Antibody substitutions against an inhibitor I9 domain-containing protein from Burkholderiales

Target: MTTLTLTFNGLPGEARRALGGLLRRYRSAYFVERSSNEFAVTADEATAAELARQPHWSTRPAPAPAR

Starting antibody Fv: VH: EVQLVESGAEVKKPGSSVKVSCKASGGSFSDSLFSWVRQAPGQGLEWMGGIIPFLGTANYAQKFQGRVTITADRSTSTVYMELSGLRSEDTAVYYCARFENVSGLKISELWGRGTLVTVSS VL: QSVLTQPPSASGTPGQRVTISCSGSSSNVGDYYVYWYQQLPGTAPKLLIYRNDERPSGVPDRFSGSKSGTSASLAISGLRSEDEADYYCATFGDSGYEMVFGGGTKLTVL

In silico complex, binder last:
Amino acid sequence: MTTLTLTFNGLPGEARRALGGLLRRYRSAYFVERSSNEFAVTADEATAAELARQPHWSTRPAPAPAR
Amino acid sequence: EVQLVESGAEVKKPGSSVKVSCKASGGSFSDSLFSWVRQAPGQGLEWMGGIIPFLGTANYAQKFQGRVTITADRSTSTVYMELSGLRSEDTAVYYCARFENVSGLKISELWGRGTLVTVSS
Amino acid sequence: QSVLTQPPSASGTPGQRVTISCSGSSSNVGDYYVYWYQQLPGTAPKLLIYRNDERPSGVPDRFSGSKSGTSASLAISGLRSEDEADYYCATFGDSGYEMVFGGGTKLTVL
């Protein structure tokens, strides 16, 4: 499983609404709202790869919990 | 009624293992995050790890890596936490908590009543 | 030790306003949502404030949260004896799974 950080690149305050589309499309992903425009998402590798290509979102790897 | 039902209190010897269960009665299971949080007597809250049942992979706090195993059984809507190599400092109340996926855009969290695990010789 | 620092205790008299601080860093409190939990004696923690300043249904409006810079604050106005409890701030860690709790504040109502 892969955890990504998703940051919305659009207008301020629009992130939750934009997330609604991702939530409906990617039902096998778990999202945590970290700020008004940034989400942590955990998904399988295939879904994570699709999320990394979404328009209007920037992604970066989230670090695994420290060992 | 929506609730988390944890297994009963346990008394264990040092070096043994304990497995605590957390059964979700109603509400979402497979797409929720289930976390285990413990609290030693007179101490603060300490996150141990969590699992999202449909993803099947657990994450653990570094402090517990190698000693804790968190699993989910989707057929019984039950999450388990097993802690091995018990020491006296593992005496604590062990809470399970459910955090609903943001997918519903609804903030909902639920806590079990806690399971006291006492480690004594 | 917790990366979120709270005073170990706080006190007030009935009717007063009391505040409890939670000091973190830019990488947690500064950038990300802060949550507050109330733990009454012998009970599980209860979510009191989410997303810095929002209240779940059923939490009285005399509880409020705020955040400035790398510090968050819980305020309790109209203090009541039943508010005597432990209070914890929290954030989600970088993995999205990890809960990070402050050390907790024991509130005494005198």

The site centered on the target strand from Y30 to S35, with a neighboring helix (R16 to L23), adjacent strands and both chain ends. The heavy chain gathered around target Y30, and the light chain around target E33 and R34. Numbering is sequential along each chain, not a standard antibody scheme. Every structure and binding effect here came from a prediction model, and none was measured.

1. Light Y32D and D94Q came together. Y32 had lain against target R34 and hydrogen-bonded to E38, while D94 formed a salt bridge with R34 and touched P63. The pair was predicted to be harmful and was dropped. No reliable binding mode emerged, possibly because two partners of target R34 changed at once.

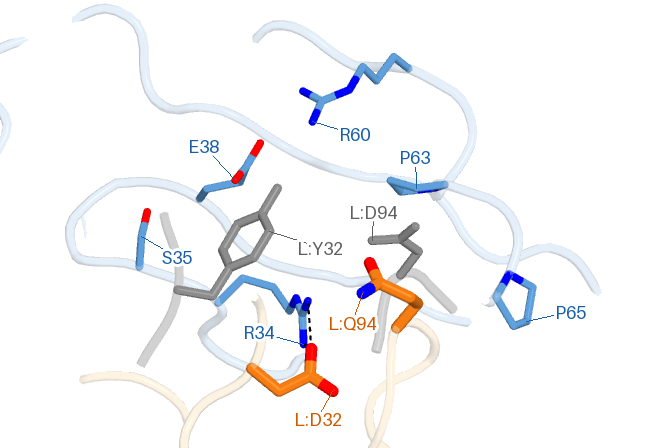
Light Y32D and D94Q near target R34, E38 and P63, with old side chains gray, new ones orange and target residues blue. Dashes in these pictures mark polar contacts in a single prediction; the text follows the consensus of the predictions, so the two can differ.

2. This step combined heavy N101R with light Y32V and S95N. N101 had hydrogen-bonded to the backbone of target A29 and F31 and touched Y30; light Y32 met target R34 and E38, and S95 met P65. The variant was inferior by the score and was discarded. Its placement was uncertain, and no one substitution could be blamed.

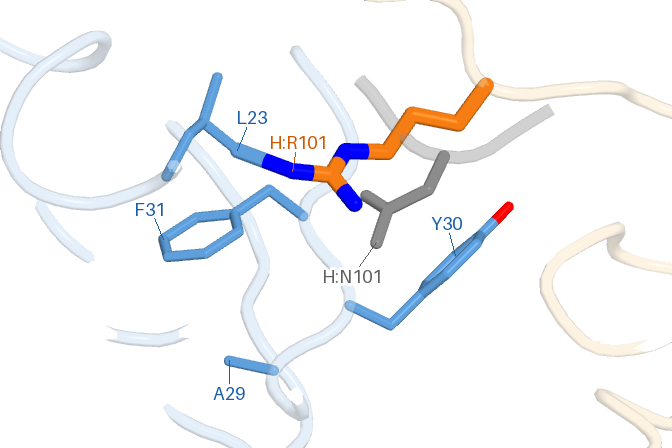
Heavy N101R beside target L23, A29, Y30 and F31.

3. Heavy D31N and F54N replaced an aspartate that grazed target Y30 and a phenylalanine resting on S28 and A29. Together they were predicted to be beneficial and entered the working design. N31 settled against target S28, N54 only brushed it, and heavy L105 reached target R16. The phenyl ring was apparently dispensable, though neither substitution was tested alone.

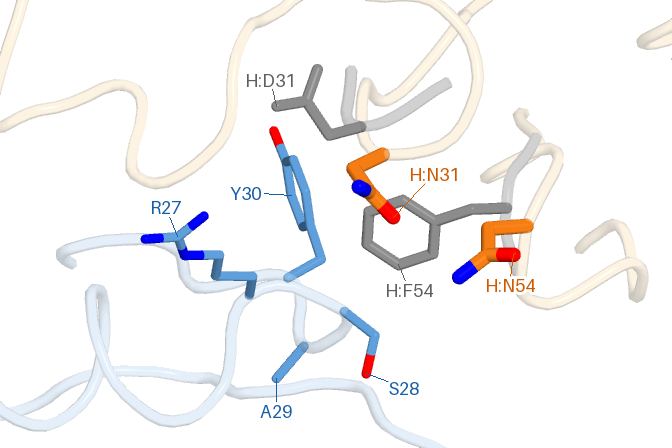
Heavy D31N and F54N by target R27 to Y30.

4. Heavy N54R lengthened a side chain that had only skimmed target S28. It was predicted to be neutral, so N54 stayed. Arginine made fuller contact with S28, suggesting that extra contact here was worth little.

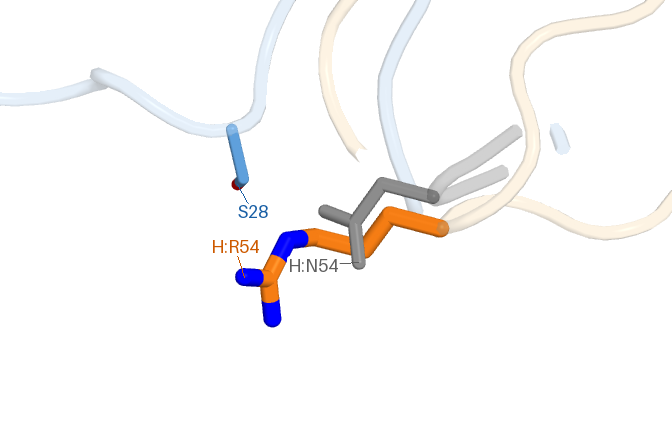
Heavy N54R next to target S28.

5. Heavy N101W was paired with light Y33K. N101 had bonded to the backbone of target A29 and F31, while Y33 lay along target E33 to S35 and hydrogen-bonded to E33 and the backbone of R34 and S36. The combination was predicted to be severely damaging and was set aside. The model could not place it with confidence, plausibly because both chains lost hydrogen bonds to the target.

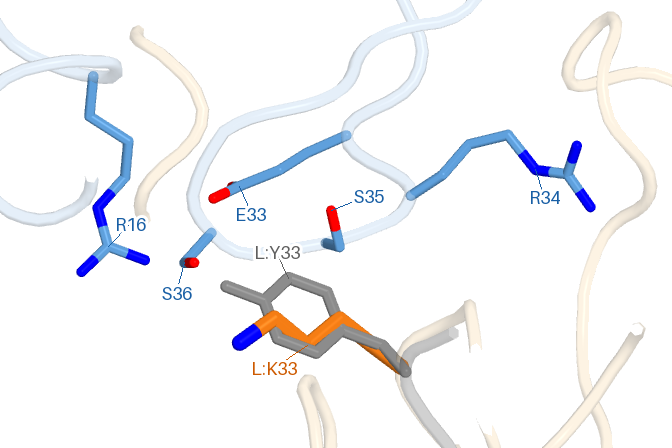
Light Y33K, overlaid on the working design's pose, with target R16 and E33 to S36.

6. Heavy N59D put a negative charge where there had been no consistent target contact. It was predicted to destabilize the complex and was not kept. D59 touched target P65, which does not explain the loss.

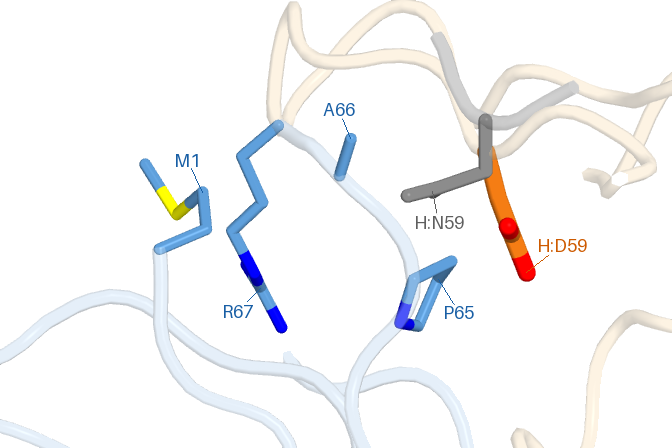
Heavy N59D near target M1 and P65 to R67.

7. Light Y33S, on its own, shrank the tyrosine that ran along target E33 to S36. By the score it was far inferior, and tyrosine remained. No dependable pose was found. Serine keeps a hydroxyl but lacks the ring's reach and flat surface, which probably secured this stretch of target.

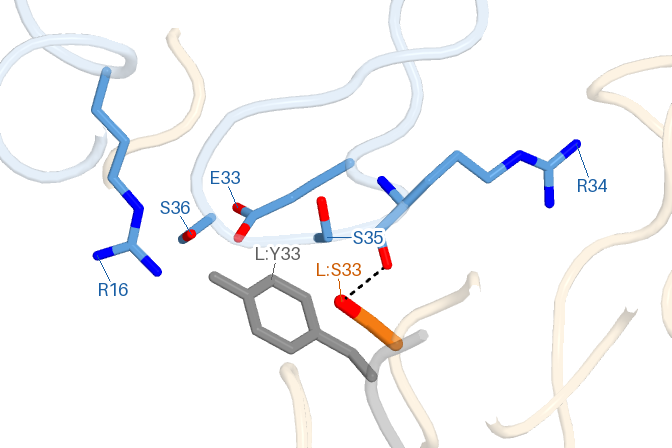
Light Y33S beside target R16 and E33 to S36.

8. Heavy V102W came with light D31W and S95T. V102 had touched target L19, L23 and F31, pairing backbones with F31; light D31 grazed target R34 and S35, and S95 grazed T3 and A40. The trio was predicted to be advantageous and was carried forward. W102 covered target R16, L19, L23, F31 and F39 and hydrogen-bonded to E33. Light W31 bonded to target E38 as light Y32 let go of it, T95 met target P65, and heavy L105 left target R16. An indole suits a hydrophobic patch with an acidic rim, but the credit belongs to all three substitutions together.

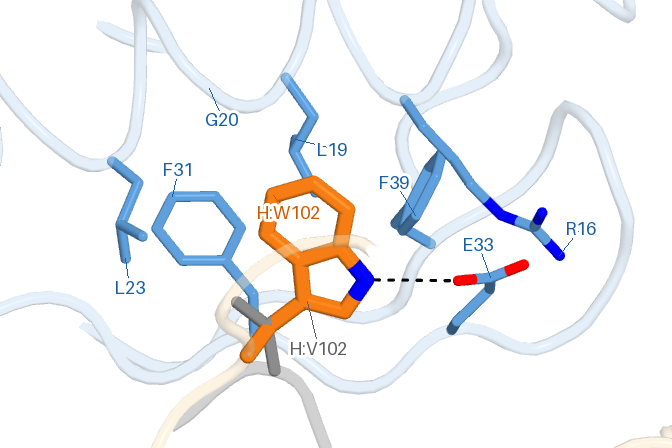
Heavy V102W among target R16, L19, L23, F31, E33 and F39.

9. Heavy N101R, now alone, replaced the amide bonded to the backbone of target A29 and F31. It was predicted to be strongly deleterious and was rejected. Arginine reached the backbone of target L23, Y26, R27 and A29, but heavy F99 lost its backbone bond to target Y30. The long side chain may have disturbed the loop's fit against the strand.

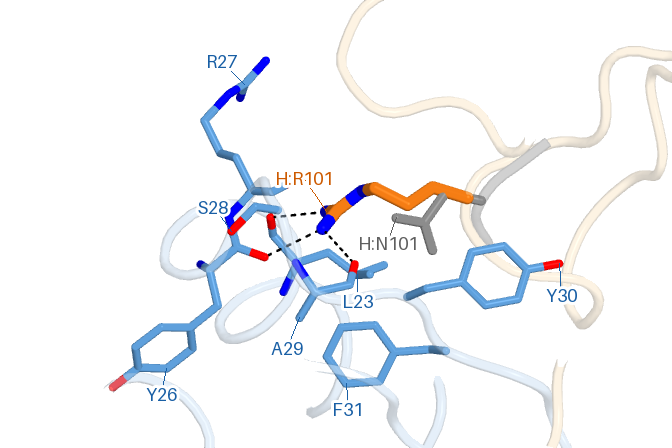
Heavy N101R with target L23 and Y26 to F31.

10. Heavy L55M altered the leucine lying on target M1, T42 and A43. The prediction was that it would be harmful, so leucine stayed. Methionine kept those neighbors and added target S28, A29 and Y30. The contacts do not account for the result, though a more flexible side chain can cost more to hold still.

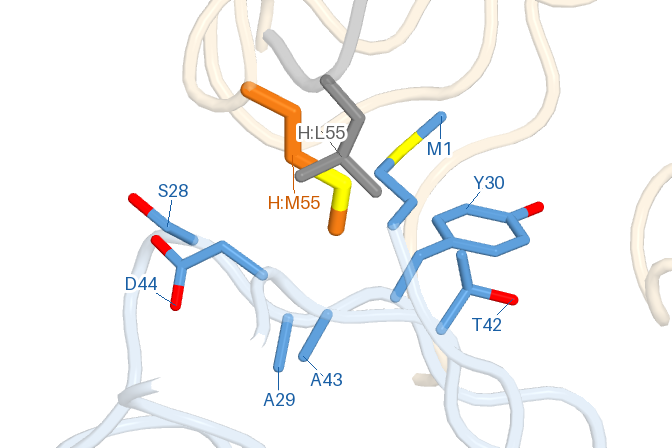
Heavy L55M near target M1, S28 to Y30 and T42 to D44.

11. Heavy W102L joined light Y32L and G96D. W102 had covered the patch around target L19 and F31, light Y32 leaned on target R34, and G96 skimmed V32, R34 and A40. The set was predicted to destabilize the complex greatly and was abandoned. The antibody shifted: L102 only grazed target L23, and neither new light residue held a contact. Lost aromatic surface and a charge in place of glycine could both have contributed.

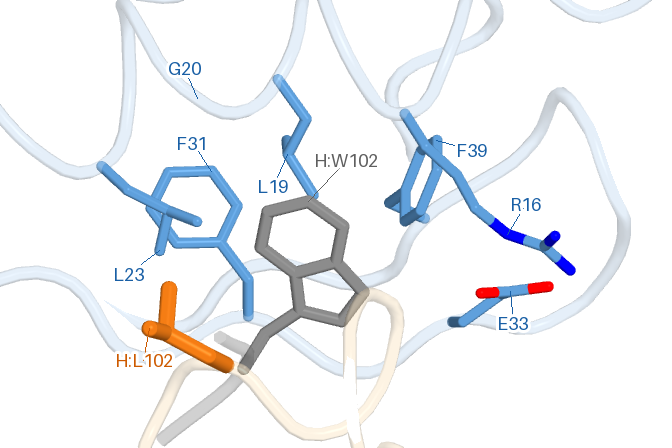
Heavy W102L facing target R16, L19, L23, F31 and F39.

12. Heavy L33V was tried with light G96D. L33 had rested on target Y30, and G96 sat at the fringe of V32, R34 and A40. This variant was predicted to be highly damaging and went no further. Its pose was unreliable. Valine may have fallen short of Y30, or aspartate may not have fitted the glycine's space.

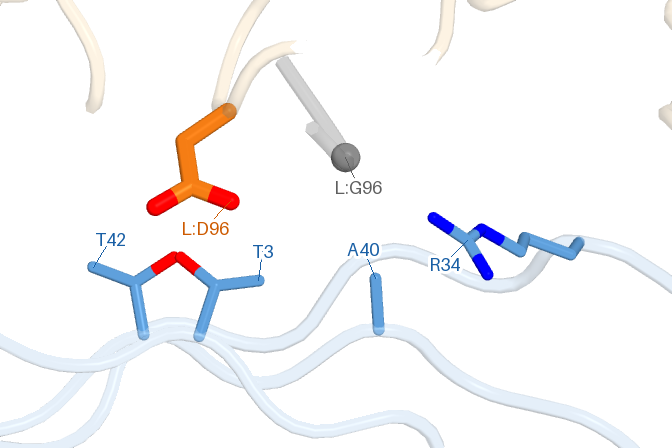
Light G96D, overlaid on the working design's pose, near target T3, R34, A40 and T42.

13. Heavy I52N made a residue touching target Y30 and T42 polar. It was predicted to be very harmful, and isoleucine was retained. The model found no convincing placement, suggesting that the Y30 ring needed a nonpolar neighbor here.

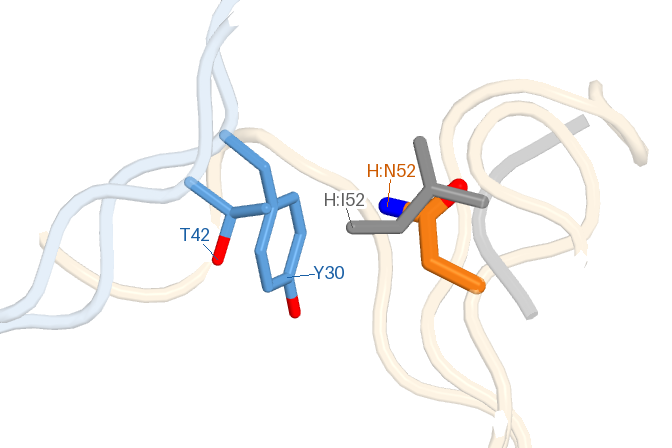
Heavy I52N beside target Y30 and T42.

14. Light W31Y and Y97N changed a tryptophan bonded to target E38 and a tyrosine just brushing M1. The pair was inferior by the score and was left behind. Y31 hydrogen-bonded to target E38 and R60, and N97 to T42, while light F92 lost contact with target V32. The new polar bonds perhaps failed to repay the lost nonpolar contact.

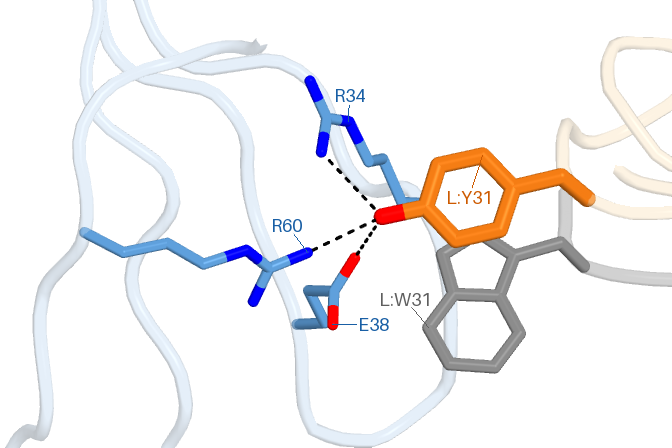
Light W31Y with target R34, E38 and R60.

15. Light Y97L changed only that tyrosine near target M1. It was predicted to stabilize the complex and joined the working design. Leucine nestled against target Y30 and T42, probably extending the nonpolar cover supplied by heavy L33 and I52.

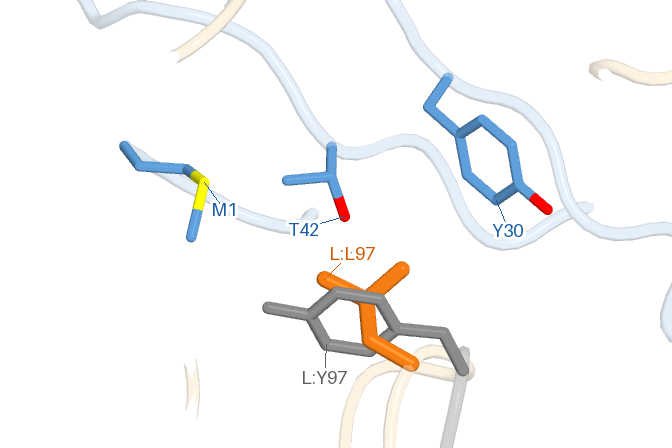
Light Y97L near target M1, Y30 and T42.

16. Heavy N101R returned in this new background, again replacing the amide bonded to target A29 and F31. It was predicted to be deleterious, and N101 stayed. Arginine bonded to the backbone of target L23 and R27 but sat near R27's positive charge. Heavy F99 once more lost its bond to target Y30, a likely common thread with step 9.

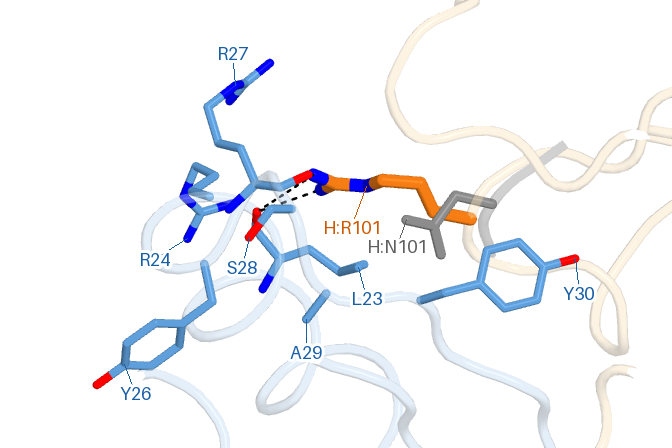
Heavy N101R with target L23, R24 and Y26 to Y30.

17. Light Y32E, R51W and G96P came together. Y32 had touched target V32 and R34, R51 formed a salt bridge with E33 despite lying near R16, and G96 grazed V32. The variant was far inferior by the score and was not adopted. It had no trustworthy pose; the missing salt bridge, the lost ring or proline's rigidity could each have mattered.

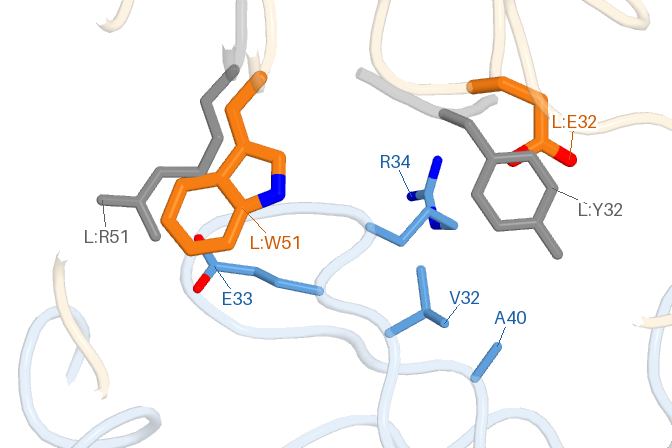
Light R51W and Y32E, overlaid on the working design's pose, by target V32 to R34 and A40.

The best design came from step 15 and carried heavy D31N, F54N and V102W with light D31W, S95T and Y97L. It was far superior to the start by the score, with a confidently predicted interface.

Final design: VH: EVQLVESGAEVKKPGSSVKVSCKASGGSFSNSLFSWVRQAPGQGLEWMGGIIPNLGTANYAQKFQGRVTITADRSTSTVYMELSGLRSEDTAVYYCARFENWSGLKISELWGRGTLVTVSS VL: QSVLTQPPSASGTPGQRVTISCSGSSSNVGWYYVYWYQQLPGTAPKLLIYRNDERPSGVPDRFSGSKSGTSASLAISGLRSEDEADYYCATFGDTGLEMVFGGGTKLTVL

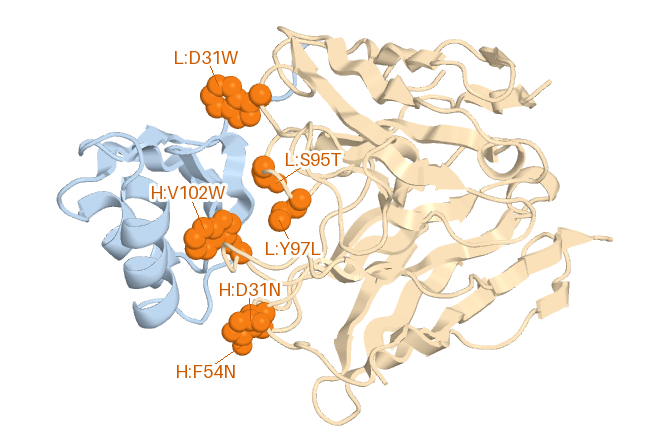
The final complex, with the target pale blue, the antibody pale orange and side chains that differ from the start as orange spheres.

The predictions favored nonpolar side chains around target Y30 and T42, especially heavy I52 and light L97, with leucines at heavy 33 and 55 alongside. They favored a compact amide at heavy 101 to bond with the target backbone, and tyrosine at light 33 along target E33 to S35. The best design also placed heavy W102 on the L19, L23 and F31 patch, light W31 and Y32 on target R34, and light R51 opposite target E33, though none of these was tested alone.

The predictions argued against arginine at heavy 101, asparagine at heavy 52, serine at light 33, aspartate at heavy 59 and methionine at heavy 55. Every variant replacing light Y32 or G96 also scored lower, always in company with other substitutions. Heavy 54 tolerated either asparagine or arginine, and extra contacts by themselves were a poor guide to predicted binding.